# Mutating a minibinder against a DUF4258 domain-containing protein

The target is a bacterial DUF4258 domain-containing protein.

Target sequence: MECDTLEFSRHALMKMFTRGITVDDIRSIVNLGEIINDYPDDKPLPSALLLGFIDNKPLHVVLARDIQKKHCIIVTAYVPDIALWQADFKTRKQ

Starting binder sequence: NPGESISVQIFNKLQKIKRMLSPEKSEEVKKFFEAFMNGPDSEYELLKEALESVEEVLKKLEQ

Structure prediction before any mutation:
């Protein structure tokens, strides 16, 4: 994901703190993670779901991006629930 | 990172403090952060004072 700058929403910081997710975890996933869903029509900005791994544990990161400025806003982050996601953590269970 | 917002700087330092404490004291840090983030938006000067206090605590723990 091309993000020259990161901003963290108040909601994201709250979820990250309770879940033990660090800012460095987020930077790693933004830089090295995979885009698994893309929502180019989201308002006010296009958004995406990223998958990455920290210490072999999956993390999902939801961000919105101002594409022209390459400014990314972290909306939330969480460990994908195995009851809801296939073993690759990319595909929702039906 | 000094270029990050004051809220992110407080978050980073509180996470470091939390990891250095016993489980009981770590839970108190978590409750403090949640109250801080759920409260009304703080004025810039109050955020600066909070950051300075958190930095002092972290310095003592890292000695």
């Amino acid at each position: 994901m091309e993000c020259d700058t990161l901003e963290f929403s108040r909601h994201a910081l709250m979820k990250m703190f309770t879940r033990g997710i660090t800012v460095d975890d987020i930077r790693s996933i933004v830089n090295l993670g995979e885009i698994i869903n893309d929502y180019p029509d989201d308002k006010p900005l296009p958004s995406a779901l990223l998958l990455g791994f920290i210490d072999n544990k999956p993390l999902h990161v939801v961000l919105a991006r101002d594409i022209q400025k390459k400014h990314c806003i972290i909306v939330t982050a969480y460990v994908p629930d195995i009851a809801l996601w296939q073993a690759d953590f990319k595909t929702r269970k039906q | 990172n000094p270029g990050e917002s004051i809220s992110v700087q407080i978050f980073n330092k509180l996470q470091k403090i939390k990891r250095m404490l016993s489980p009981e004291k770590s839970e108190e840090v978590k409750k403090f952060f949640e109250a801080f983030m759920n409260g009304p938006d703080s004025e810039y000067e109050l955020l600066k004072e909070a950051l300075e206090s958190v930095e002092e605590v972290l310095k003592k723990l890292e000695q």

Every structure and outcome here is a computed prediction, with nothing measured in a lab.

## Round 1: N38L

Binder residue N38, in helix 2, rests against the target's M14. For the N38L variant, the predicted binding affinity holds steady.

Leucine touches the same methionine. A hydrophobic partner might seem a better match than an amide, but it apparently adds little here. The starting sequence remains the working design.

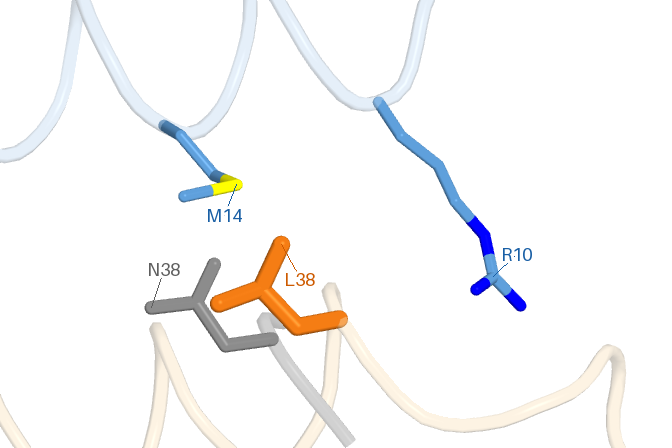
N38L beside target R10 and M14, with the old side chain in gray, the new one in orange and target residues in blue. Each close-up shows one of several predicted models, with close polar atoms joined by dashes; some don't hold up in repeat predictions, and the text doesn't count them.

## Round 2: S7L

The binder's S7, in helix 1, only grazes target L13. Variant S7L is predicted to be strongly affinity-enhancing.

Leucine packs against target L13, probably burying nonpolar surface that the small, polar serine cannot cover. The gain comes even though binder N38 leaves target M14 and the backbone of binder G39 loses its hydrogen bond to target R10. S7L joins the working design.

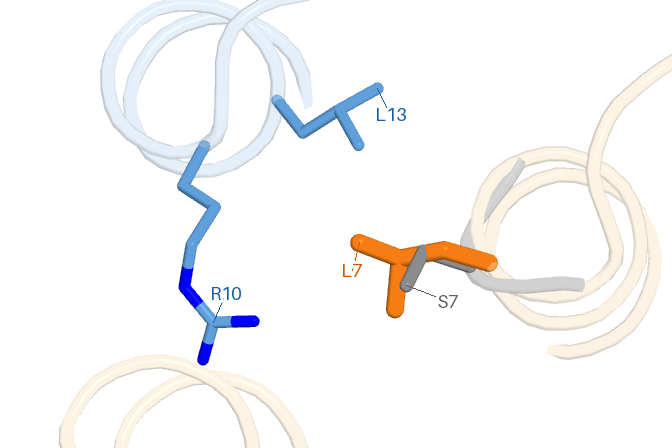
S7L with target R10 and L13.

## Round 3: F36V+E52K

Binder F36, in helix 2, brushes target R10, while binder E52, in helix 3, has no lasting target contact. Once F36V+E52K is made, the binder is expected to grip the target more tightly than the working design does.

The backbone of V36 hydrogen-bonds to target R10, and binder L7 now packs against that arginine. K52 stays out of the interface. A smaller residue at 36 may let R10 settle closer, but neither mutation is tested alone, so neither can take the credit. Both are carried forward.

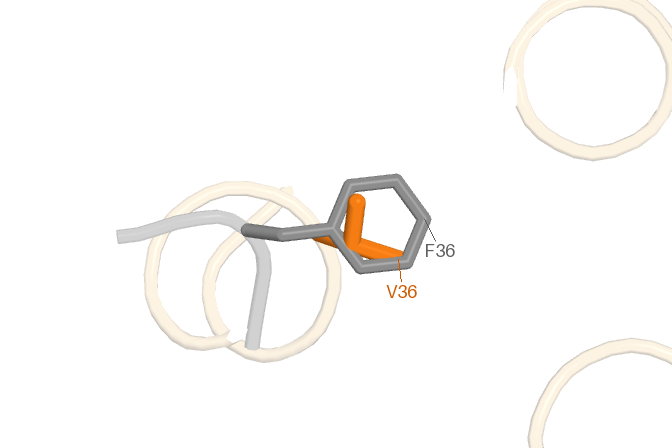
F36V, with no target residue near enough to be drawn.

## Round 4: V29W

Binder V29, in helix 2, lies just within reach of target F17. For the V29W variant, the computed affinity declines sharply.

Tryptophan finds no stable contact with the target. Binder K18 gains a hydrogen bond to the backbone of target F17, but binder F33 loses its packing against target M14. The bulky ring probably fits poorly and disturbs its neighbors. The working design keeps V29.

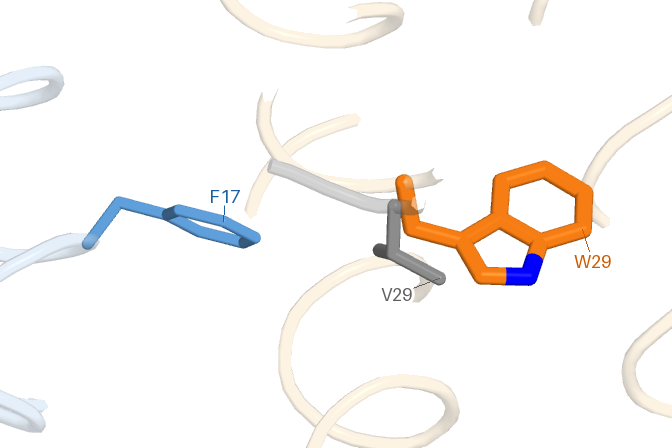
V29W with target F17.

## Round 5: F11V

From helix 1, binder F11 spans a hydrophobic patch formed by target L13, M16, F17 and V23. Variant F11V is modelled as strongly affinity-lowering.

Valine reaches only target L13. Binder L14 also loses target F17, and binder F33 loses target L13. New hydrogen bonds from binder Q15 and R19 to the target backbone, at M16 and G20 respectively, do not compensate. Valine seems too short to fill the ring's space, and F11 stays.

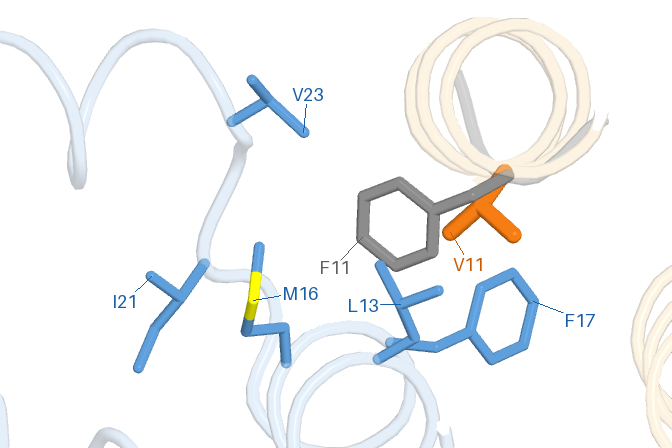
F11V with target L13, M16, F17, I21 and V23.

## Round 6: D41M

D41, in a binder loop, forms a salt bridge with target R10. With D41M, the binder is predicted to hold the target more loosely than the working design does.

Methionine has no charge to pair with the arginine and makes no lasting contact in exchange. The missing salt bridge is the likely cost, and the mutation is dropped.

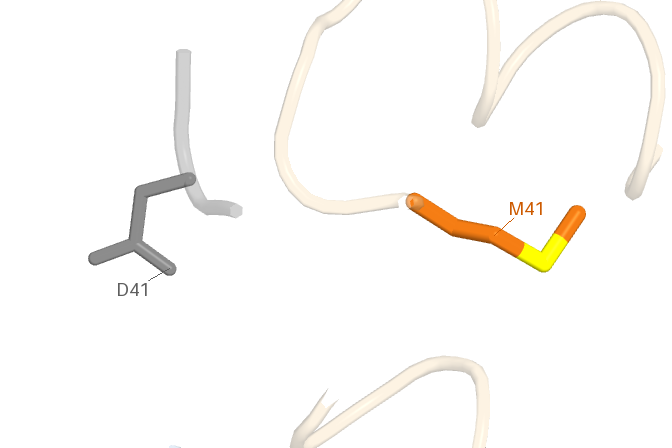
D41M, with the old binder laid onto the new pose and no target residue close enough to show.

## Round 7: F11V+Q15N

In helix 1, binder F11 covers target L13, M16, F17 and V23. One turn along, Q15 packs against target F17 and T22 and hydrogen-bonds to the backbone of target I21. For the F11V+Q15N variant, the predicted affinity falls steeply.

The binder cannot be placed reliably, so its new contacts are unknown. The shorter asparagine may fail to reach the target backbone, but F11V alone already causes a large drop, leaving the share of Q15N uncertain. Neither is kept.

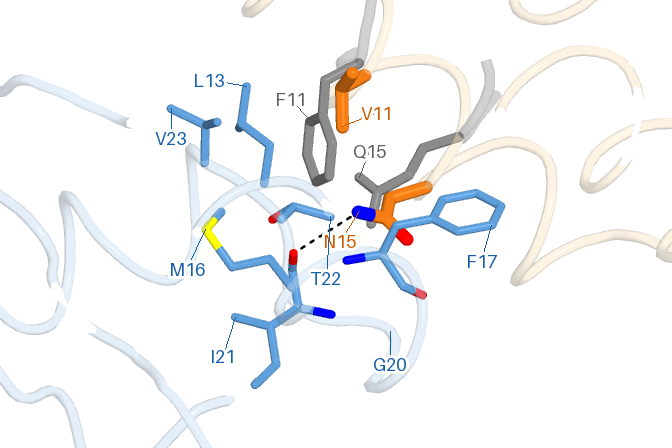
F11V+Q15N with target residues including L13, M16, F17, I21, T22 and V23.

## Round 8: N1Y

N1, in the loop at the binder's amino terminus, has no settled partner on the target. Variant N1Y is predicted to be affinity-lowering.

Tyrosine lies against target R27, and binder L7 and V29 pick up target L13 and F17, respectively. However, binder D41 loses its salt bridge to target R10, and binder F33 leaves target M14. These losses plausibly outweigh the gains, a reason to inspect the whole interface after any mutation. N1 stays.

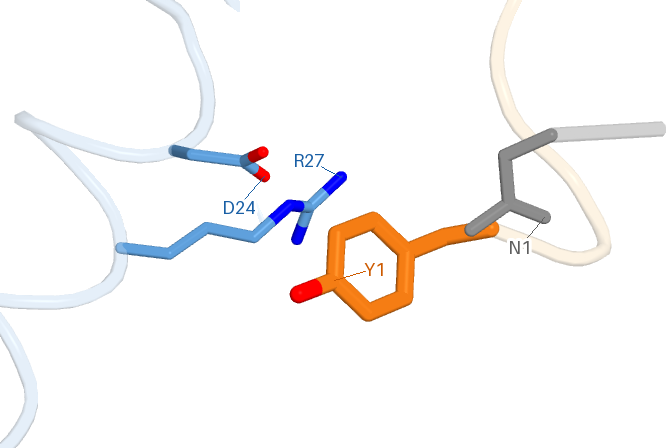
N1Y with target D24 and R27.

## Round 9: F33N

Binder F33, in helix 2, packs against target L13, M14 and F17. Once F33N is made, the binder is expected to grip far more loosely than the working design.

No trustworthy bound arrangement emerges, so the explanation rests on chemistry: a small, polar amide is probably a poor substitute for a ring among hydrophobic side chains. The mutation is set aside.

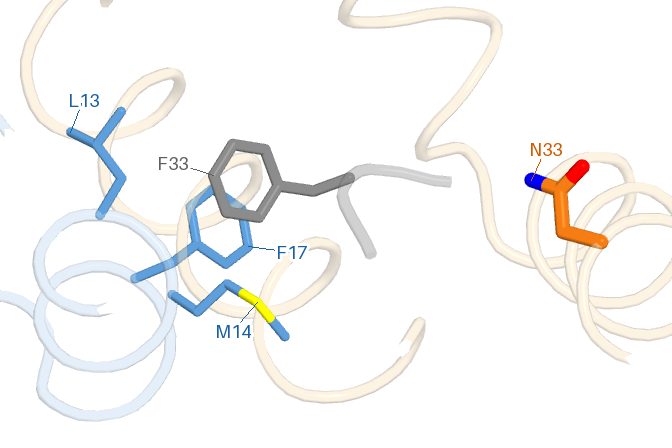
F33N laid onto the earlier design's pose, with target L13, M14 and F17.

## Round 10: L7W

In the working design, L7 of helix 1 leans on target R10. For the L7W variant, the modelled affinity is about unchanged.

Tryptophan packs against the same arginine, and the backbone of binder G39 regains its hydrogen bond to it. Position 7 seems to have room for a larger hydrophobic group without rewarding the extra size. Leucine is retained.

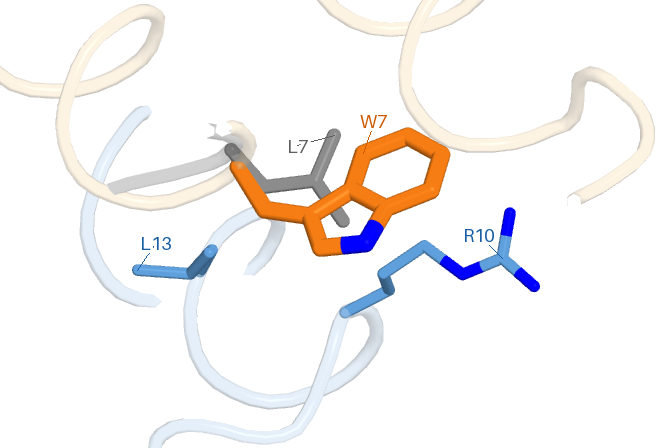
L7W with target R10 and L13.

## Round 11: V8M

Binder V8, in helix 1, sits against target F8 and L13. Variant V8M is computed to be strongly affinity-lowering.

Methionine keeps those partners and also reaches target V23, so the contacts do not explain the drop. One possibility is that a long, flexible chain fits with strain where compact valine fits easily. V8 stays.

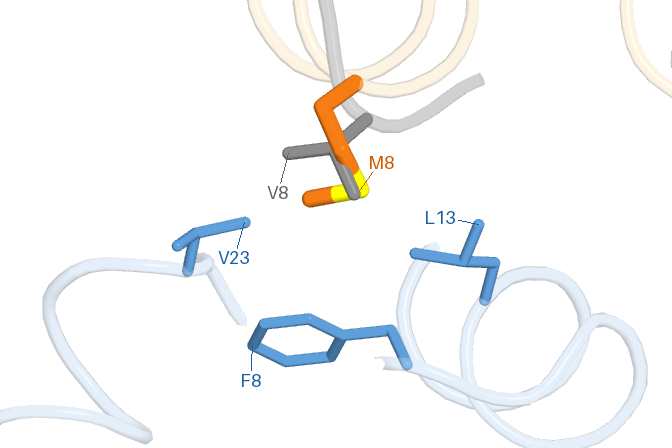
V8M with target F8, L13 and V23.

## Round 12: F11L

The ring of binder F11 contacts target L13, M16, F17 and V23. Once F11L is made, the predicted grip is much looser than that of the working design.

Leucine retains target M16 and F17 but gives up L13 and V23. Binder L14 also loses target F17, although binder L7 gains target L13 and binder V29 gains target F17. In this setting, hydrophobicity alone apparently cannot replace the ring's reach and shape. The mutation is not kept.

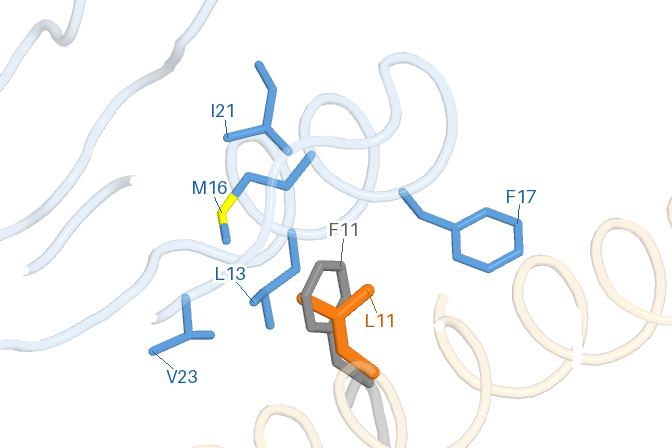
F11L with target L13, M16, F17, I21 and V23.

## Round 13: K30M

Binder K30, in helix 2, lies along target F17. For the K30M variant, the expected affinity holds steady.

Methionine touches target F17 and T18, while binder V29 gains target F17 and the backbone of binder G39 bonds to target R10. Lysine probably contributes through its hydrocarbon stem, which methionine can mimic. The working design is unchanged.

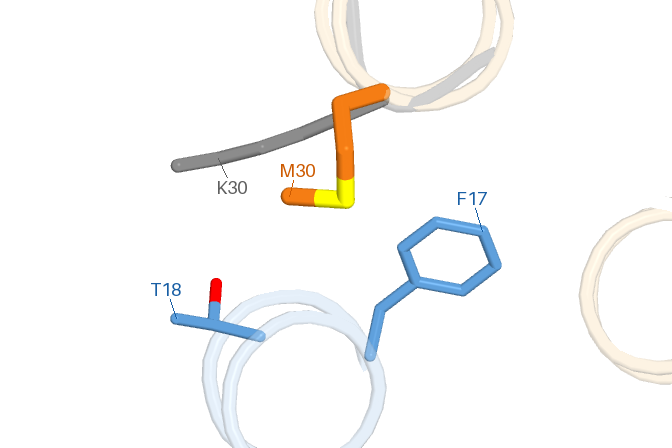
K30M with target F17 and T18.

## Round 14: F11L+M37L

Binder F11 covers target L13, M16, F17 and V23. Binder M37, in helix 2, packs against target R10, L13 and M14, and its backbone hydrogen-bonds to that arginine. Variant F11L+M37L is predicted to be affinity-preserving.

L11 again reaches only target M16 and F17, and L37 keeps the methionine's contacts. Binder L7, V29 and K30 gain target L13, F17 and M14, respectively, while binder Q15 loses target F17.

Because F11L alone fares far worse in the same working design, M37L appears to compensate. The contacts do not show clearly how, though the helices may settle differently. With no net gain, neither mutation is adopted.

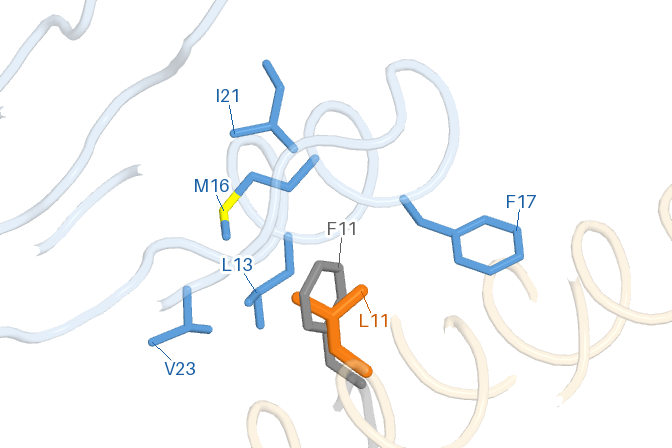
F11L from the F11L+M37L pair, with target L13, M16, F17, I21 and V23.

## Round 15: F33H

Binder F33 presents its ring to target L13, M14 and F17. With F33H, the binder is expected to grip about as tightly as the working design does.

Histidine keeps target L13 and F17 but not M14. Binder V29 gains target F17, and the backbone of binder G39 bonds to target R10. Compared with the asparagine result, this suggests that a flat ring matters here and some polarity is tolerated. F33 remains.

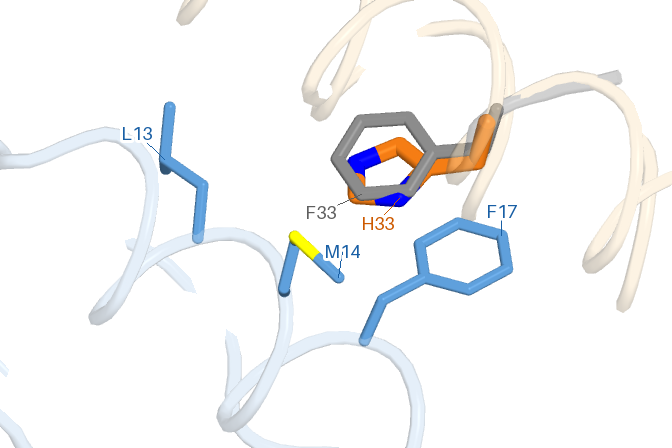
F33H with target L13, M14 and F17.

## Round 16: G39I

Binder G39, in the loop after helix 2, makes only glancing contact with target R10 in the working design. For the G39I variant, the predicted affinity improves.

The backbone of I39 hydrogen-bonds to target R10, and binder V29 packs against target F17. Both contacts also appear with K30M and F33H without a benefit, so they are an incomplete explanation. Replacing flexible glycine may also steady the loop. G39I enters the working design.

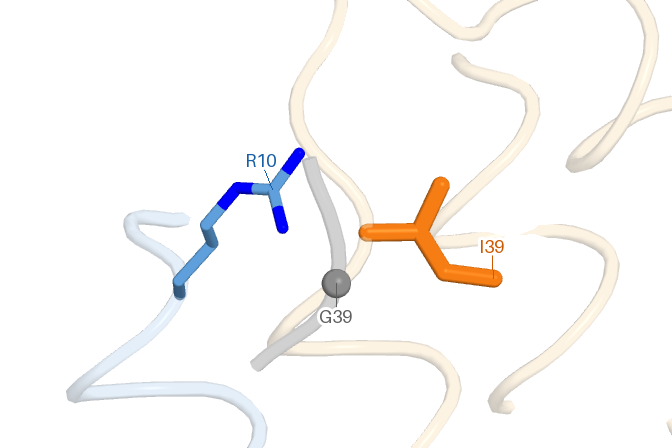
G39I with target R10.

## Round 17: F11V+F33L

Binder F11 and F33 share target L13 and F17, with the first also touching target M16 and V23 and the second target M14. Variant F11V+F33L is modelled as affinity-lowering.

V11 reaches only target L13, and L33 holds target M14 and F17. Binder Q15 trades packing against target T22 for a hydrogen bond to the backbone of target M16, while binder K30 and M37 gain target T18 and R10, respectively. The patch is probably underfilled. The drop is milder than for F11V alone, but the working design now includes G39I, so F33L cannot be credited. Neither mutation is kept.

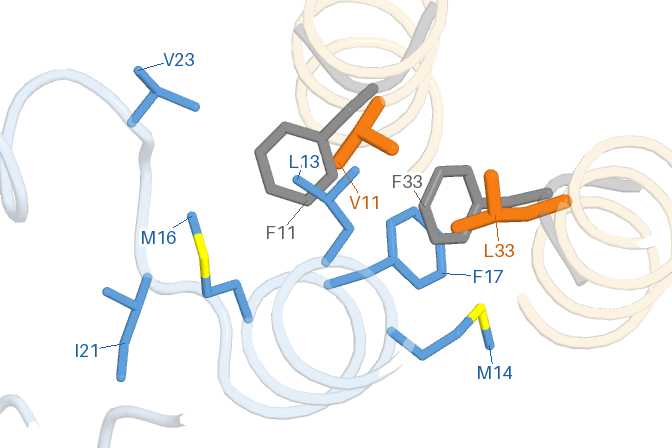
F11V+F33L with target L13, M14, M16, F17, I21 and V23.

## Round 18: E4D

Binder E4, in the loop before helix 1, forms a salt bridge with target R27. Once E4D is made, the predicted grip is about as tight as the working design's.

Aspartate preserves the bridge, although binder V8 loses target L13. The loop can apparently accommodate a shorter acid. E4 stays.

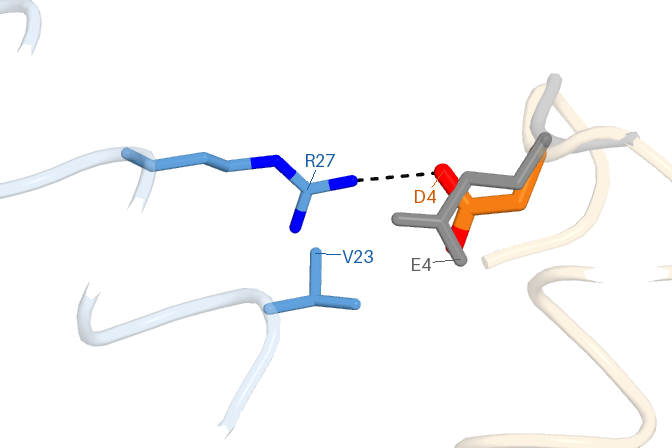
E4D with target V23 and R27.

## The resulting design: S7L+F36V+G39I+E52K

The best design overall is the one from round 16, which is predicted to bind far more strongly than the start and has a confidently modelled interface.

Final binder sequence: NPGESILVQIFNKLQKIKRMLSPEKSEEVKKFFEAVMNIPDSEYELLKEALKSVEEVLKKLEQ

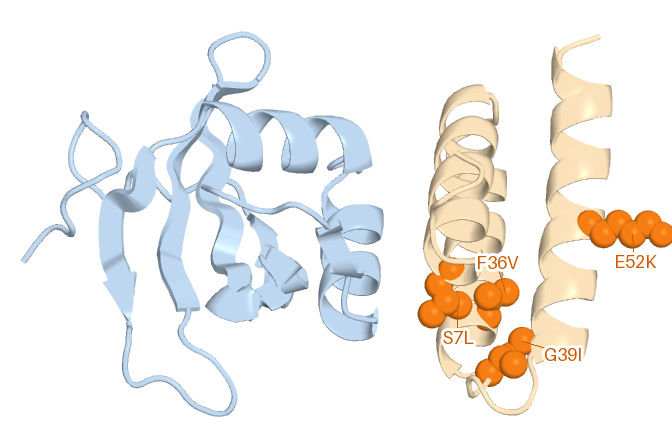
The whole final complex, with the target in pale blue, the binder in pale orange and side chains that differ from the start as orange spheres.

## What this target wants from a binder

The predictions favor well-fitted hydrophobic cover over target L13, M14, M16, F17 and V23. On the binder, that means phenylalanine at 11, with leucine matching it only alongside M37L, and a ring at 33, either phenylalanine or histidine. They also favor compact valine at 8 and a sizable hydrophobic residue at 7. Binder L14, Q15, K18, V29 and K30 surround target F17, while binder M37 covers target L13 and M14.

Around this patch, the predictions favor partners for the target's arginines. Target R10 pairs with binder D41 and with the binder backbone at 37 and 39, where isoleucine is preferred to glycine at 39. Target R27 accepts either acid at binder position 4. F36V and E52K are supported only as a pair.

The predictions argue against shrinking binder F11 on its own, placing a small amide at 33, replacing the acid at 41 with methionine, or adding bulk through N1Y, V8M or V29W. An extra contact is not enough to predict a gain, since the fit of the whole interface appears to matter more.